Researcher: The target is a DUF424 family protein from Methanopyri, with this sequence: MGRVYVNVFGTEDTVVVALCDEDLPGRVLKHGDLEVEVEPRFYVGENVTEDEALRELERVIEEYRHEKTVAVNALGENACRVVIRAGLAEHDDLGDIAGVPHVQVYLLPRE

The starting minibinder is: MNFEVNGVRIRAEKKGDRIIVEPESKSKEPKAQALFQAAVNGGPSKDKEAREEARRAAKEILREVLQ

Predicted structure:
């Protein structure tokens, strides 16, 4: 099992947690006639274990859930497993980009 | 539920307090390809126009899902 990148950044009304298997950034995935570049500026952050990524994802949710939408974007088998372990998605929720699992989850702010 | 934005098919499902959003598209149109890539990456495409369109589409999808 490989490690993952965790990149956390904010936009105007959203905090994003980007998760990506460590071997994916910079690759171009061919999905039918489309090409999807795995953008390092989006995904590359701290290189961590899955357990560390899970803790960071949980910390971000706990810290920001009352103020902002928390957007989680995971690409790759290990990254998607973190999102499932966090209870944010199930295996059937995953998409597939050129054989690479992907999931995008939005958690709307709680009052 | 399914949406189409400029040739990009997007699956959106509300599961309790979470919303799953996954783009699905095989369109060959350049604008649709850029939007698809931006949606997969969550918006940091080098194409500024595609990033803004993806951001607008995401807000619209979330608004529609919440109705």
């Amino acid at each position: 099992m490989g490690r993952v990148y965790v990149n956390v950044f904010g936009t105007e009304d959203t905090v994003v947690v980007a998760l990506c298997d460590e071997d994916l950034p910079g690759r171009v995935l061919k999905h039918g006639d489309l090409e999807v570049e795995v953008e390092p500026r989006f995904y590359v952050g701290e290189n961590v274990t899955e357990d560390e990524a899970l803790r960071e994802l949980e910390r971000v949710i706990e810290e920001y859930r009352h103020e902002k939408t928390v957007a989680v974007n995971a690409l790759g088998e290990n990254a998607c497993r973190v999102v499932i372990r966090a209870g944010l998605a199930e295996h059937d929720d995953l998409g597939d980009i050129a054989g690479v699992p992907h999931v995008q989850v939005y958690l709307l702010p709680r009052e | 539920m399914n949406f189409e934005v400029n040739g990009v098919r997007i699956r959106a499902e509300k599961k309790g307090d979470r919303i799953i959003v996954e783009p699905e598209s095989k369109s060959k149109e350049p604008k649709a390809q850029a939007l698809f890539q931006a949606a997969v990456n969550g918006g940091p495409s080098k194409d500024k126009e595609a990033r803004e369109e993806a951001r607008r589409a995401a807000k619209e999808i979330l608004r529609e899902v919440l109705q």

Modeller: The structures and changes in binding described here are all predicted, not measured.

Researcher: The first candidate is F36->Y, in the binder's first helix, where phenylalanine rests against target H31, L34 and V36. What happens?

Modeller: Predicted binding is about the same, so the starting design remains the incumbent. Tyrosine keeps only V36 of those partners, but new contacts elsewhere, including a backbone hydrogen bond between binder D17 and target L108, may compensate.

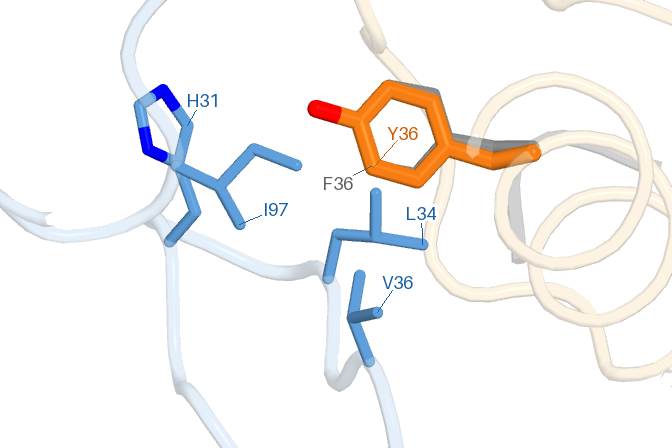
F36->Y is shown with the old side chain in gray, the new one in orange, and target H31, L34, V36 and I97 in blue. These views use one predicted model apiece and draw its polar contacts as dashes; only those that persist from model to model count as bonds in the text.

Researcher: In the same helix, A39 hydrogen-bonds through its backbone to target Q104. What does A39->L do?

Modeller: Predicted binding is far stronger, and this becomes the incumbent. Leucine keeps that bond, and binder K26 gains one to the backbone of target D33. The contacts hardly explain so large a gain; perhaps leucine improves the binder's own packing.

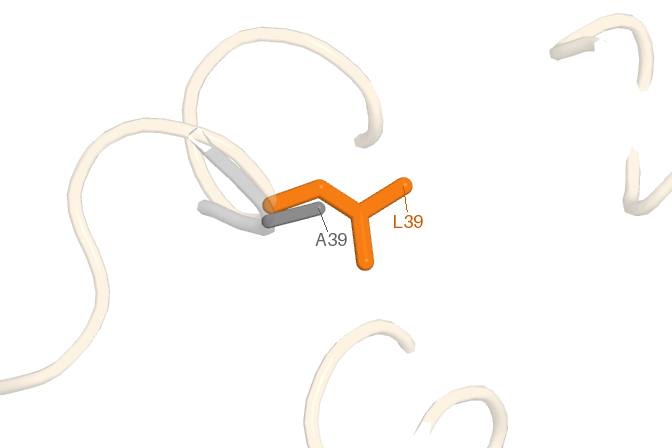
A39->L is shown with no target residue near enough to draw.

Researcher: How about G43->Y, at a binder loop position with no lasting target contact?

Modeller: It ranks lower. Tyrosine finds no stable partner either, and binder K26 loses its bond to target D33. The loop may need glycine's backbone freedom.

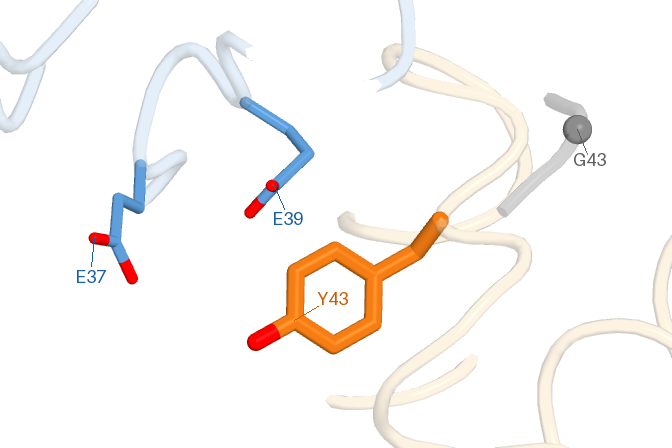
G43->Y appears near target E37 and E39, with the old binder overlaid on the new pose.

Researcher: E22, in the binder's third strand, lies against target G95 and H102 and hydrogen-bonds to H102 and the Q104 backbone. What follows from E22->A?

Modeller: Computed binding goes down sharply. Alanine only grazes target D93 and G95, and binder I20 slips off target V105. A methyl group is probably too short to fill this site, and it cannot form hydrogen bonds.

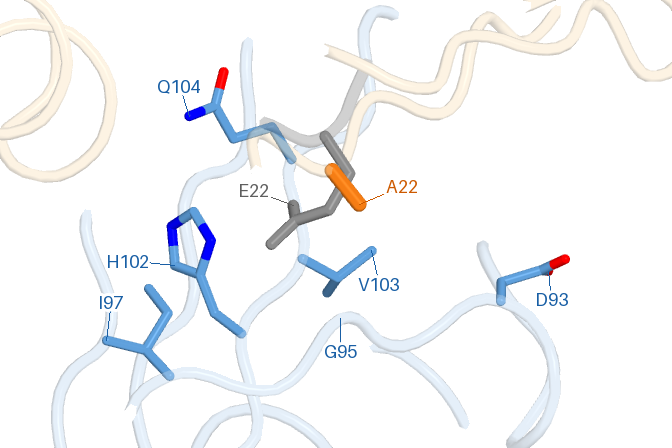
E22->A is shown among target D93, G95, H102 and Q104.

Researcher: And R11->Y, in the second strand? The arginine donates a hydrogen bond to the backbone of target D93.

Modeller: Predicted binding is weaker. Tyrosine holds no persistent target contact, probably because its rigid ring cannot place a donor where the long, flexible arginine does.

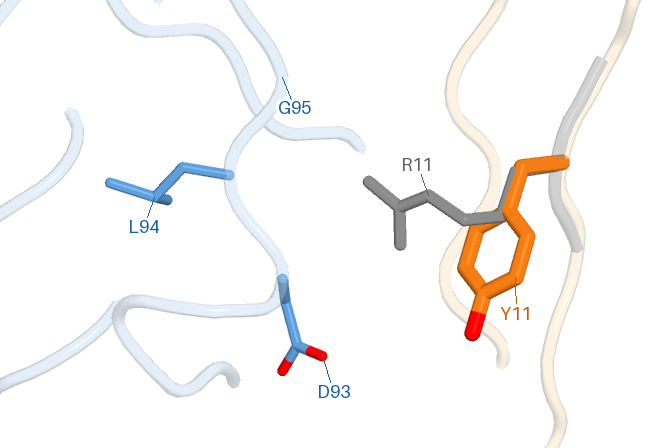
R11->Y appears beside target D93, L94 and G95.

Researcher: Q33->R changes a first-helix glutamine that leans on target E35 and hydrogen-bonds to its backbone. How does it fare?

Modeller: This candidate ranks lower. Arginine settles on no target residue, and binder K26 loses its bond to target D33. Despite the acidic neighbours, glutamine's fit seems more useful than a positive charge.

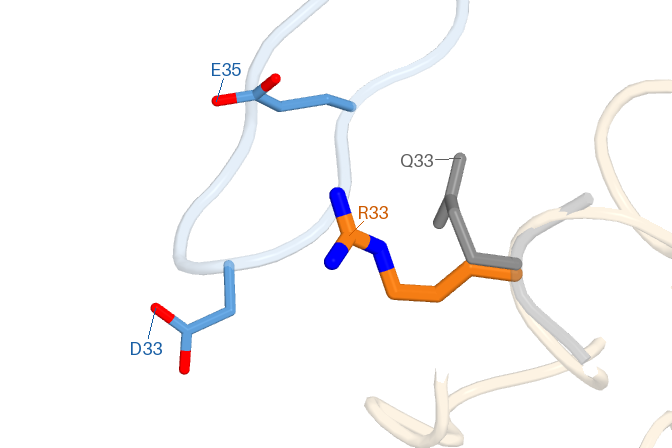
Q33->R is drawn with target D33 and E35.

Researcher: In the binder's second helix, L62 sits against target Y106. What about L62->W?

Modeller: Computed binding goes down. Tryptophan reaches both Y106 and L108 on the target, but binder K15 loses its packing against target D93, and binder K26 its bond to target D33. The bulky ring may nudge the rest of the interface out of place.

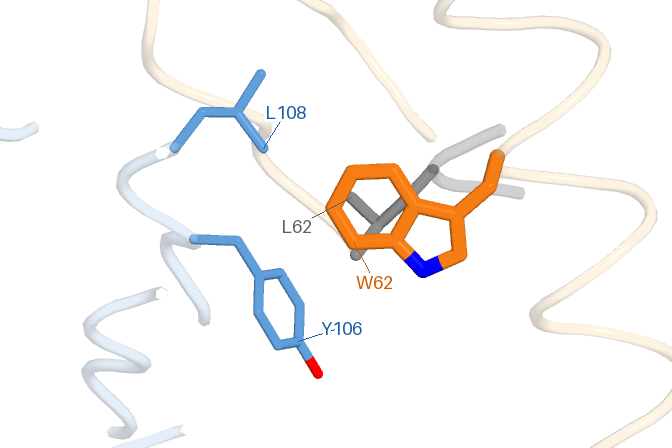
L62->W is shown beside target Y106 and L108.

Researcher: K26->A shortens that third-strand lysine, which touches target L34 as well as bonding to the D33 backbone. Does it matter?

Modeller: The ranking hardly moves, and lysine stays. Alanine keeps the L34 contact without the bond, while binder E24 and F36 pick up target H31. The bond appears replaceable, so its loss alone probably doesn't explain the earlier declines.

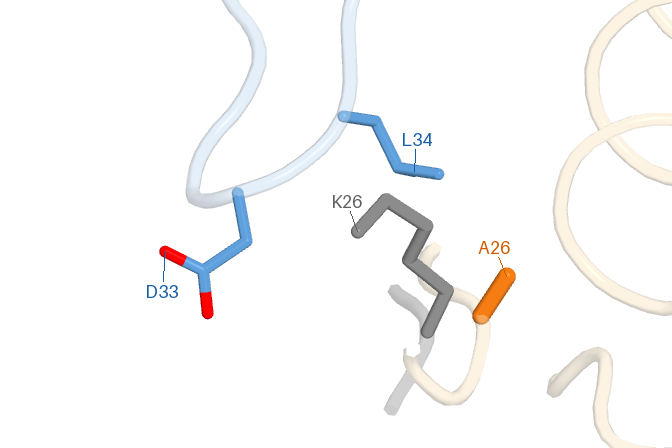
K26->A appears with target D33 and L34.

Researcher: A58, in the binder's second helix, just brushes target Y106. What does A58->L give?

Modeller: Stronger predicted binding, so it joins A39->L in the incumbent. Leucine nestles against Y106, and binder E22 gains packing and a hydrogen bond with target V103. A larger nonpolar side chain plausibly fills spare room beside the aromatic ring.

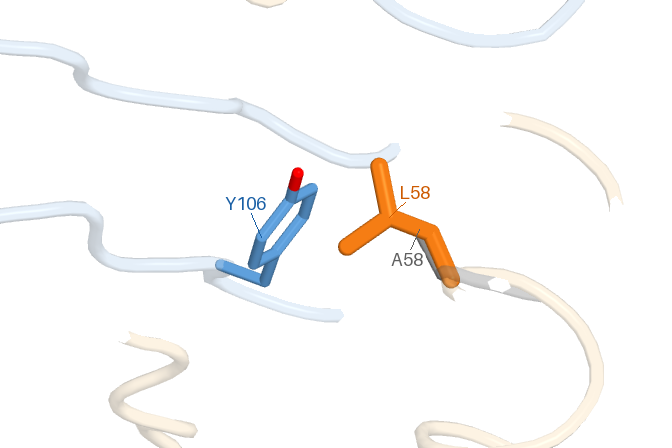
A58->L is shown next to target Y106.

Researcher: Further along that helix, L66 contacts target L108. What about L66->A?

Modeller: Computed binding is essentially unchanged, and the incumbent stands. Alanine scarcely reaches L108, suggesting that this contact near the binder's end contributes little.

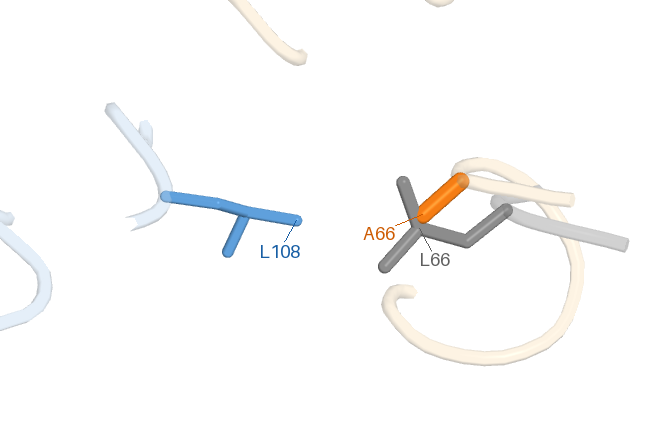
L66->A is drawn beside target L108.

Researcher: P23->V replaces a third-strand proline that only skims target I97 and Q104. How does that rank?

Modeller: Far lower. Valine has just a glancing contact with Q104, while hydrogen bonds from binder R11 to target D93 and binder E22 to target H102 disappear. Proline's constrained backbone may position the residues around it.

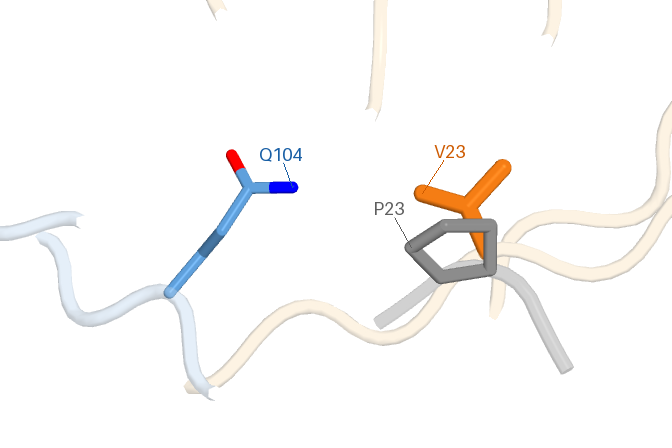
P23->V appears near target Q104.

Researcher: With leucine now at binder position 58, what does K26->A do? The lysine still meets target L34 and the D33 backbone.

Modeller: It again ranks about level and is not kept. Alanine retains L34, and the same new contacts with target H31 may offset the missing bond.

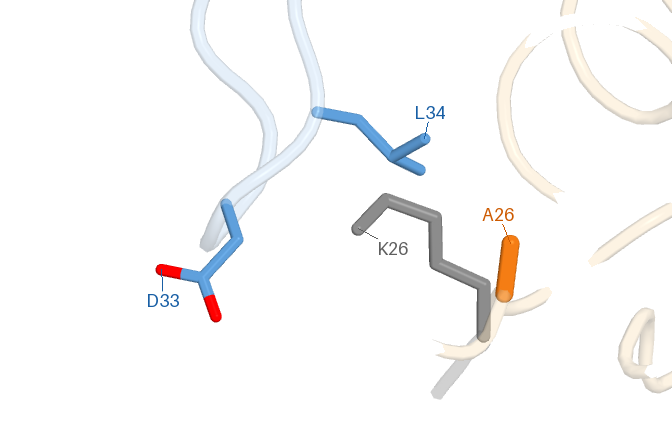
K26->A is shown alongside target D33 and L34.

Researcher: What about P23->Q, putting a polar side chain where proline lightly touches target I97 and Q104?

Modeller: Predicted binding is much weaker. Glutamine hydrogen-bonds to Q104, but binder R11 loses target D93 and binder I20 loses target V105. An added bond apparently cannot replace the shape that proline imposes.

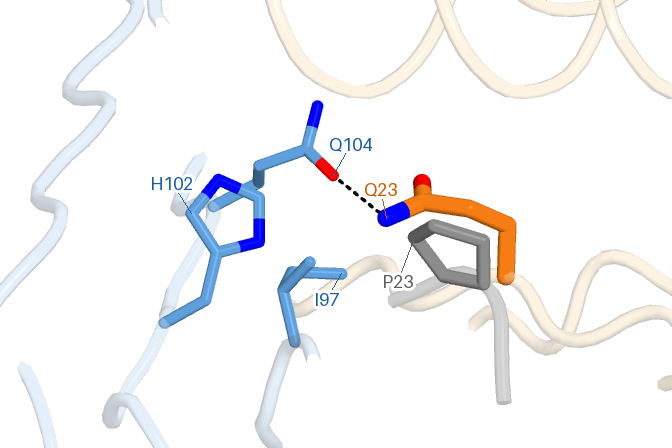
P23->Q is drawn with target I97, H102 and Q104.

Researcher: P44, in the loop after the binder's first helix, makes marginal contact with target E39 and R41. What happens with P44->E?

Modeller: Computed binding goes up, and the substitution is carried forward. Glutamate lies against target F42, and the backbone of binder G42 bonds to target Q104, although binder V40 and N41 each lose a hydrogen bond and L58 eases away from target Y106. No new salt bridge appears, so the benefit may come from the loop resettling more than from charge.

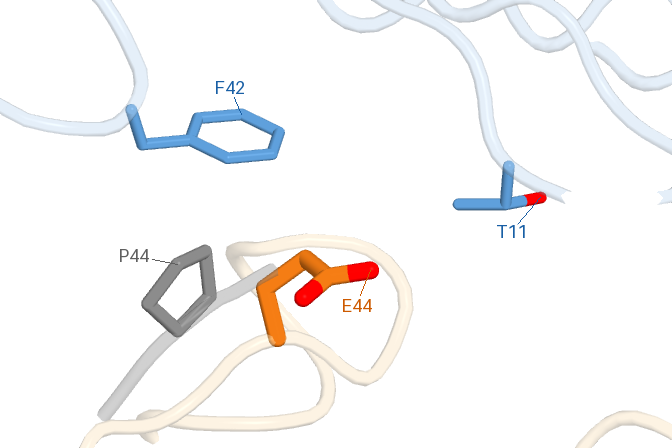
P44->E appears with target T11 and F42, with the old binder overlaid on the new pose.

Researcher: I20->S alters a third-strand isoleucine resting on target D93 and V105. What is the effect?

Modeller: Predicted binding holds about steady, and isoleucine stays. Serine keeps only D93, while binder K15 gains a salt bridge to target D92. Either that compensates or the hydrophobic contact matters little.

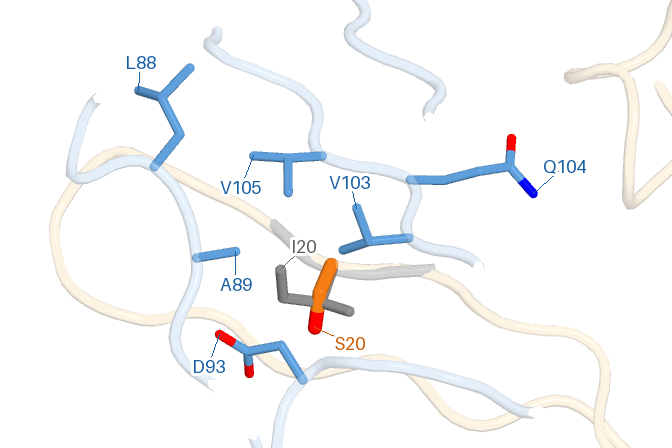
I20->S is shown among target L88, A89, D93 and V105.

Researcher: And E22->Q? The glutamate contacts target G95 and hydrogen-bonds to H102 and the Q104 backbone.

Modeller: It ranks roughly even with the incumbent, which is retained. Glutamine bonds to the backbone of target D93 instead. Set beside the alanine result, this suggests that a long polar side chain matters more than the charge or its exact partners.

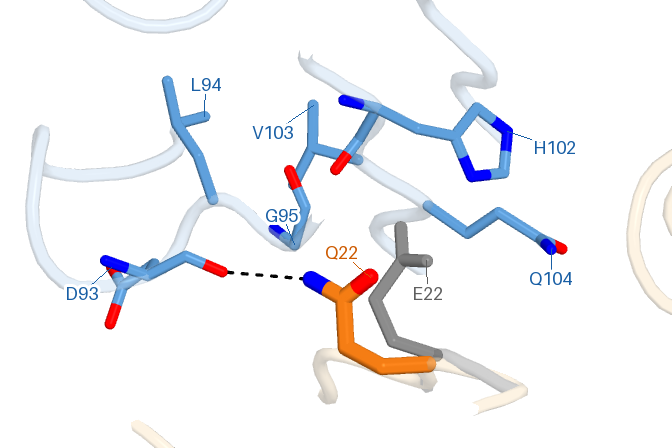
E22->Q appears among target D93, G95, H102 and Q104.

Researcher: Binder L58 now only grazes target Y106. What does L58->H do?

Modeller: Computed binding goes down steeply. Histidine hydrogen-bonds to Y106, while binder K26 loses target D33 and L34. Since leucine outranks both alanine and histidine, this position probably favors nonpolar bulk, perhaps partly to support the binder's own core.

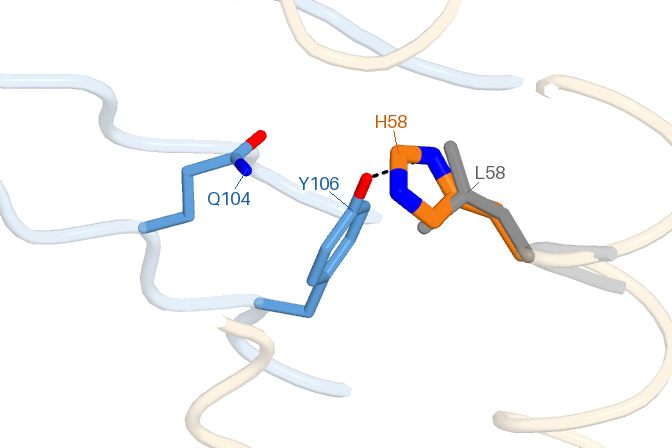
L58->H is drawn beside target Q104 and Y106.

Researcher: How does P23->V fare with glutamate at binder position 44? The proline still sits at the fringe of target I97 and Q104.

Modeller: It ranks lower. Valine hardly meets Q104, and the bonds from binder R11 to target D93 and binder E22 to target H102 vanish again. That fits a structural role for proline.

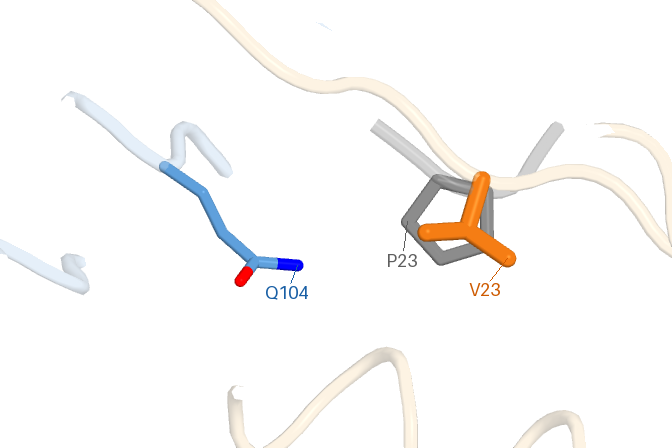
P23->V is shown beside target Q104.

Researcher: What about R11->F, replacing the arginine that bonds to the backbone of target D93?

Modeller: Predicted binding is weaker. Phenylalanine has no side-chain donor and finds no lasting target contact. As with tyrosine, an aromatic ring seems a poor replacement for arginine's reach and hydrogen bonding.

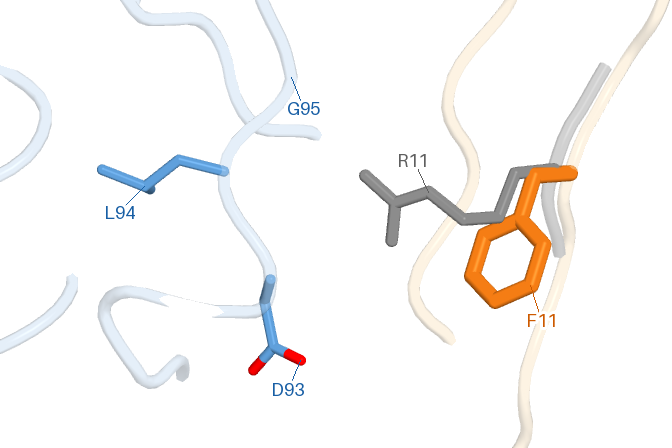
R11->F appears with target D93, L94 and G95.

Researcher: Which design ranks highest overall?

Modeller: The one carrying A39->L, A58->L and P44->E, with a confidently modelled interface and far stronger predicted binding than the start: MNFEVNGVRIRAEKKGDRIIVEPESKSKEPKAQALFQALVNGGESKDKEAREEARRALKEILREVLQ

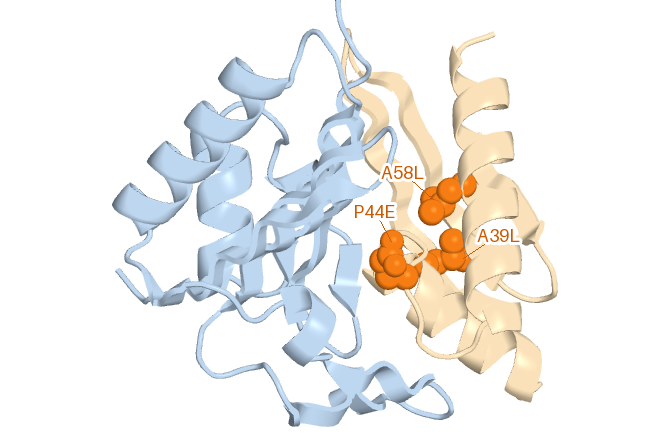
The whole final complex shows the target in pale blue and the binder in pale orange, with side chains that differ from the start as orange spheres.

Researcher: What does this target want from a binder?

Modeller: The predictions favor a strand paired with the target's own, through backbone bonds from binder I19 and V21 to target Y106 and Q104. Binder F36, Q37 and V40 cover the patch around target V36, while salt bridges join binder K15 to target D93 and binder D17 to target R65 and R110. Of these binder positions only 36 is varied, and it accepts tyrosine, so the importance of the others is inferred from the structure.

Among the other binder positions, the predictions favor leucine at 39, 58 and 62, arginine at 11, a long polar residue such as glutamate or glutamine at 22, and glutamine at 33. They also prefer proline at 23, glycine at 43 and glutamate at 44, probably for the backbone shapes these allow. Positions 20, 26 and 66 each tolerate a smaller side chain.

They argue against aromatic rings at binder positions 11 and 43, alanine at 22, valine or glutamine at 23, arginine at 33, histidine at 58 and tryptophan at 62. Several of those add a target contact and still rank lower, so a new contact is best judged together with what it disturbs elsewhere.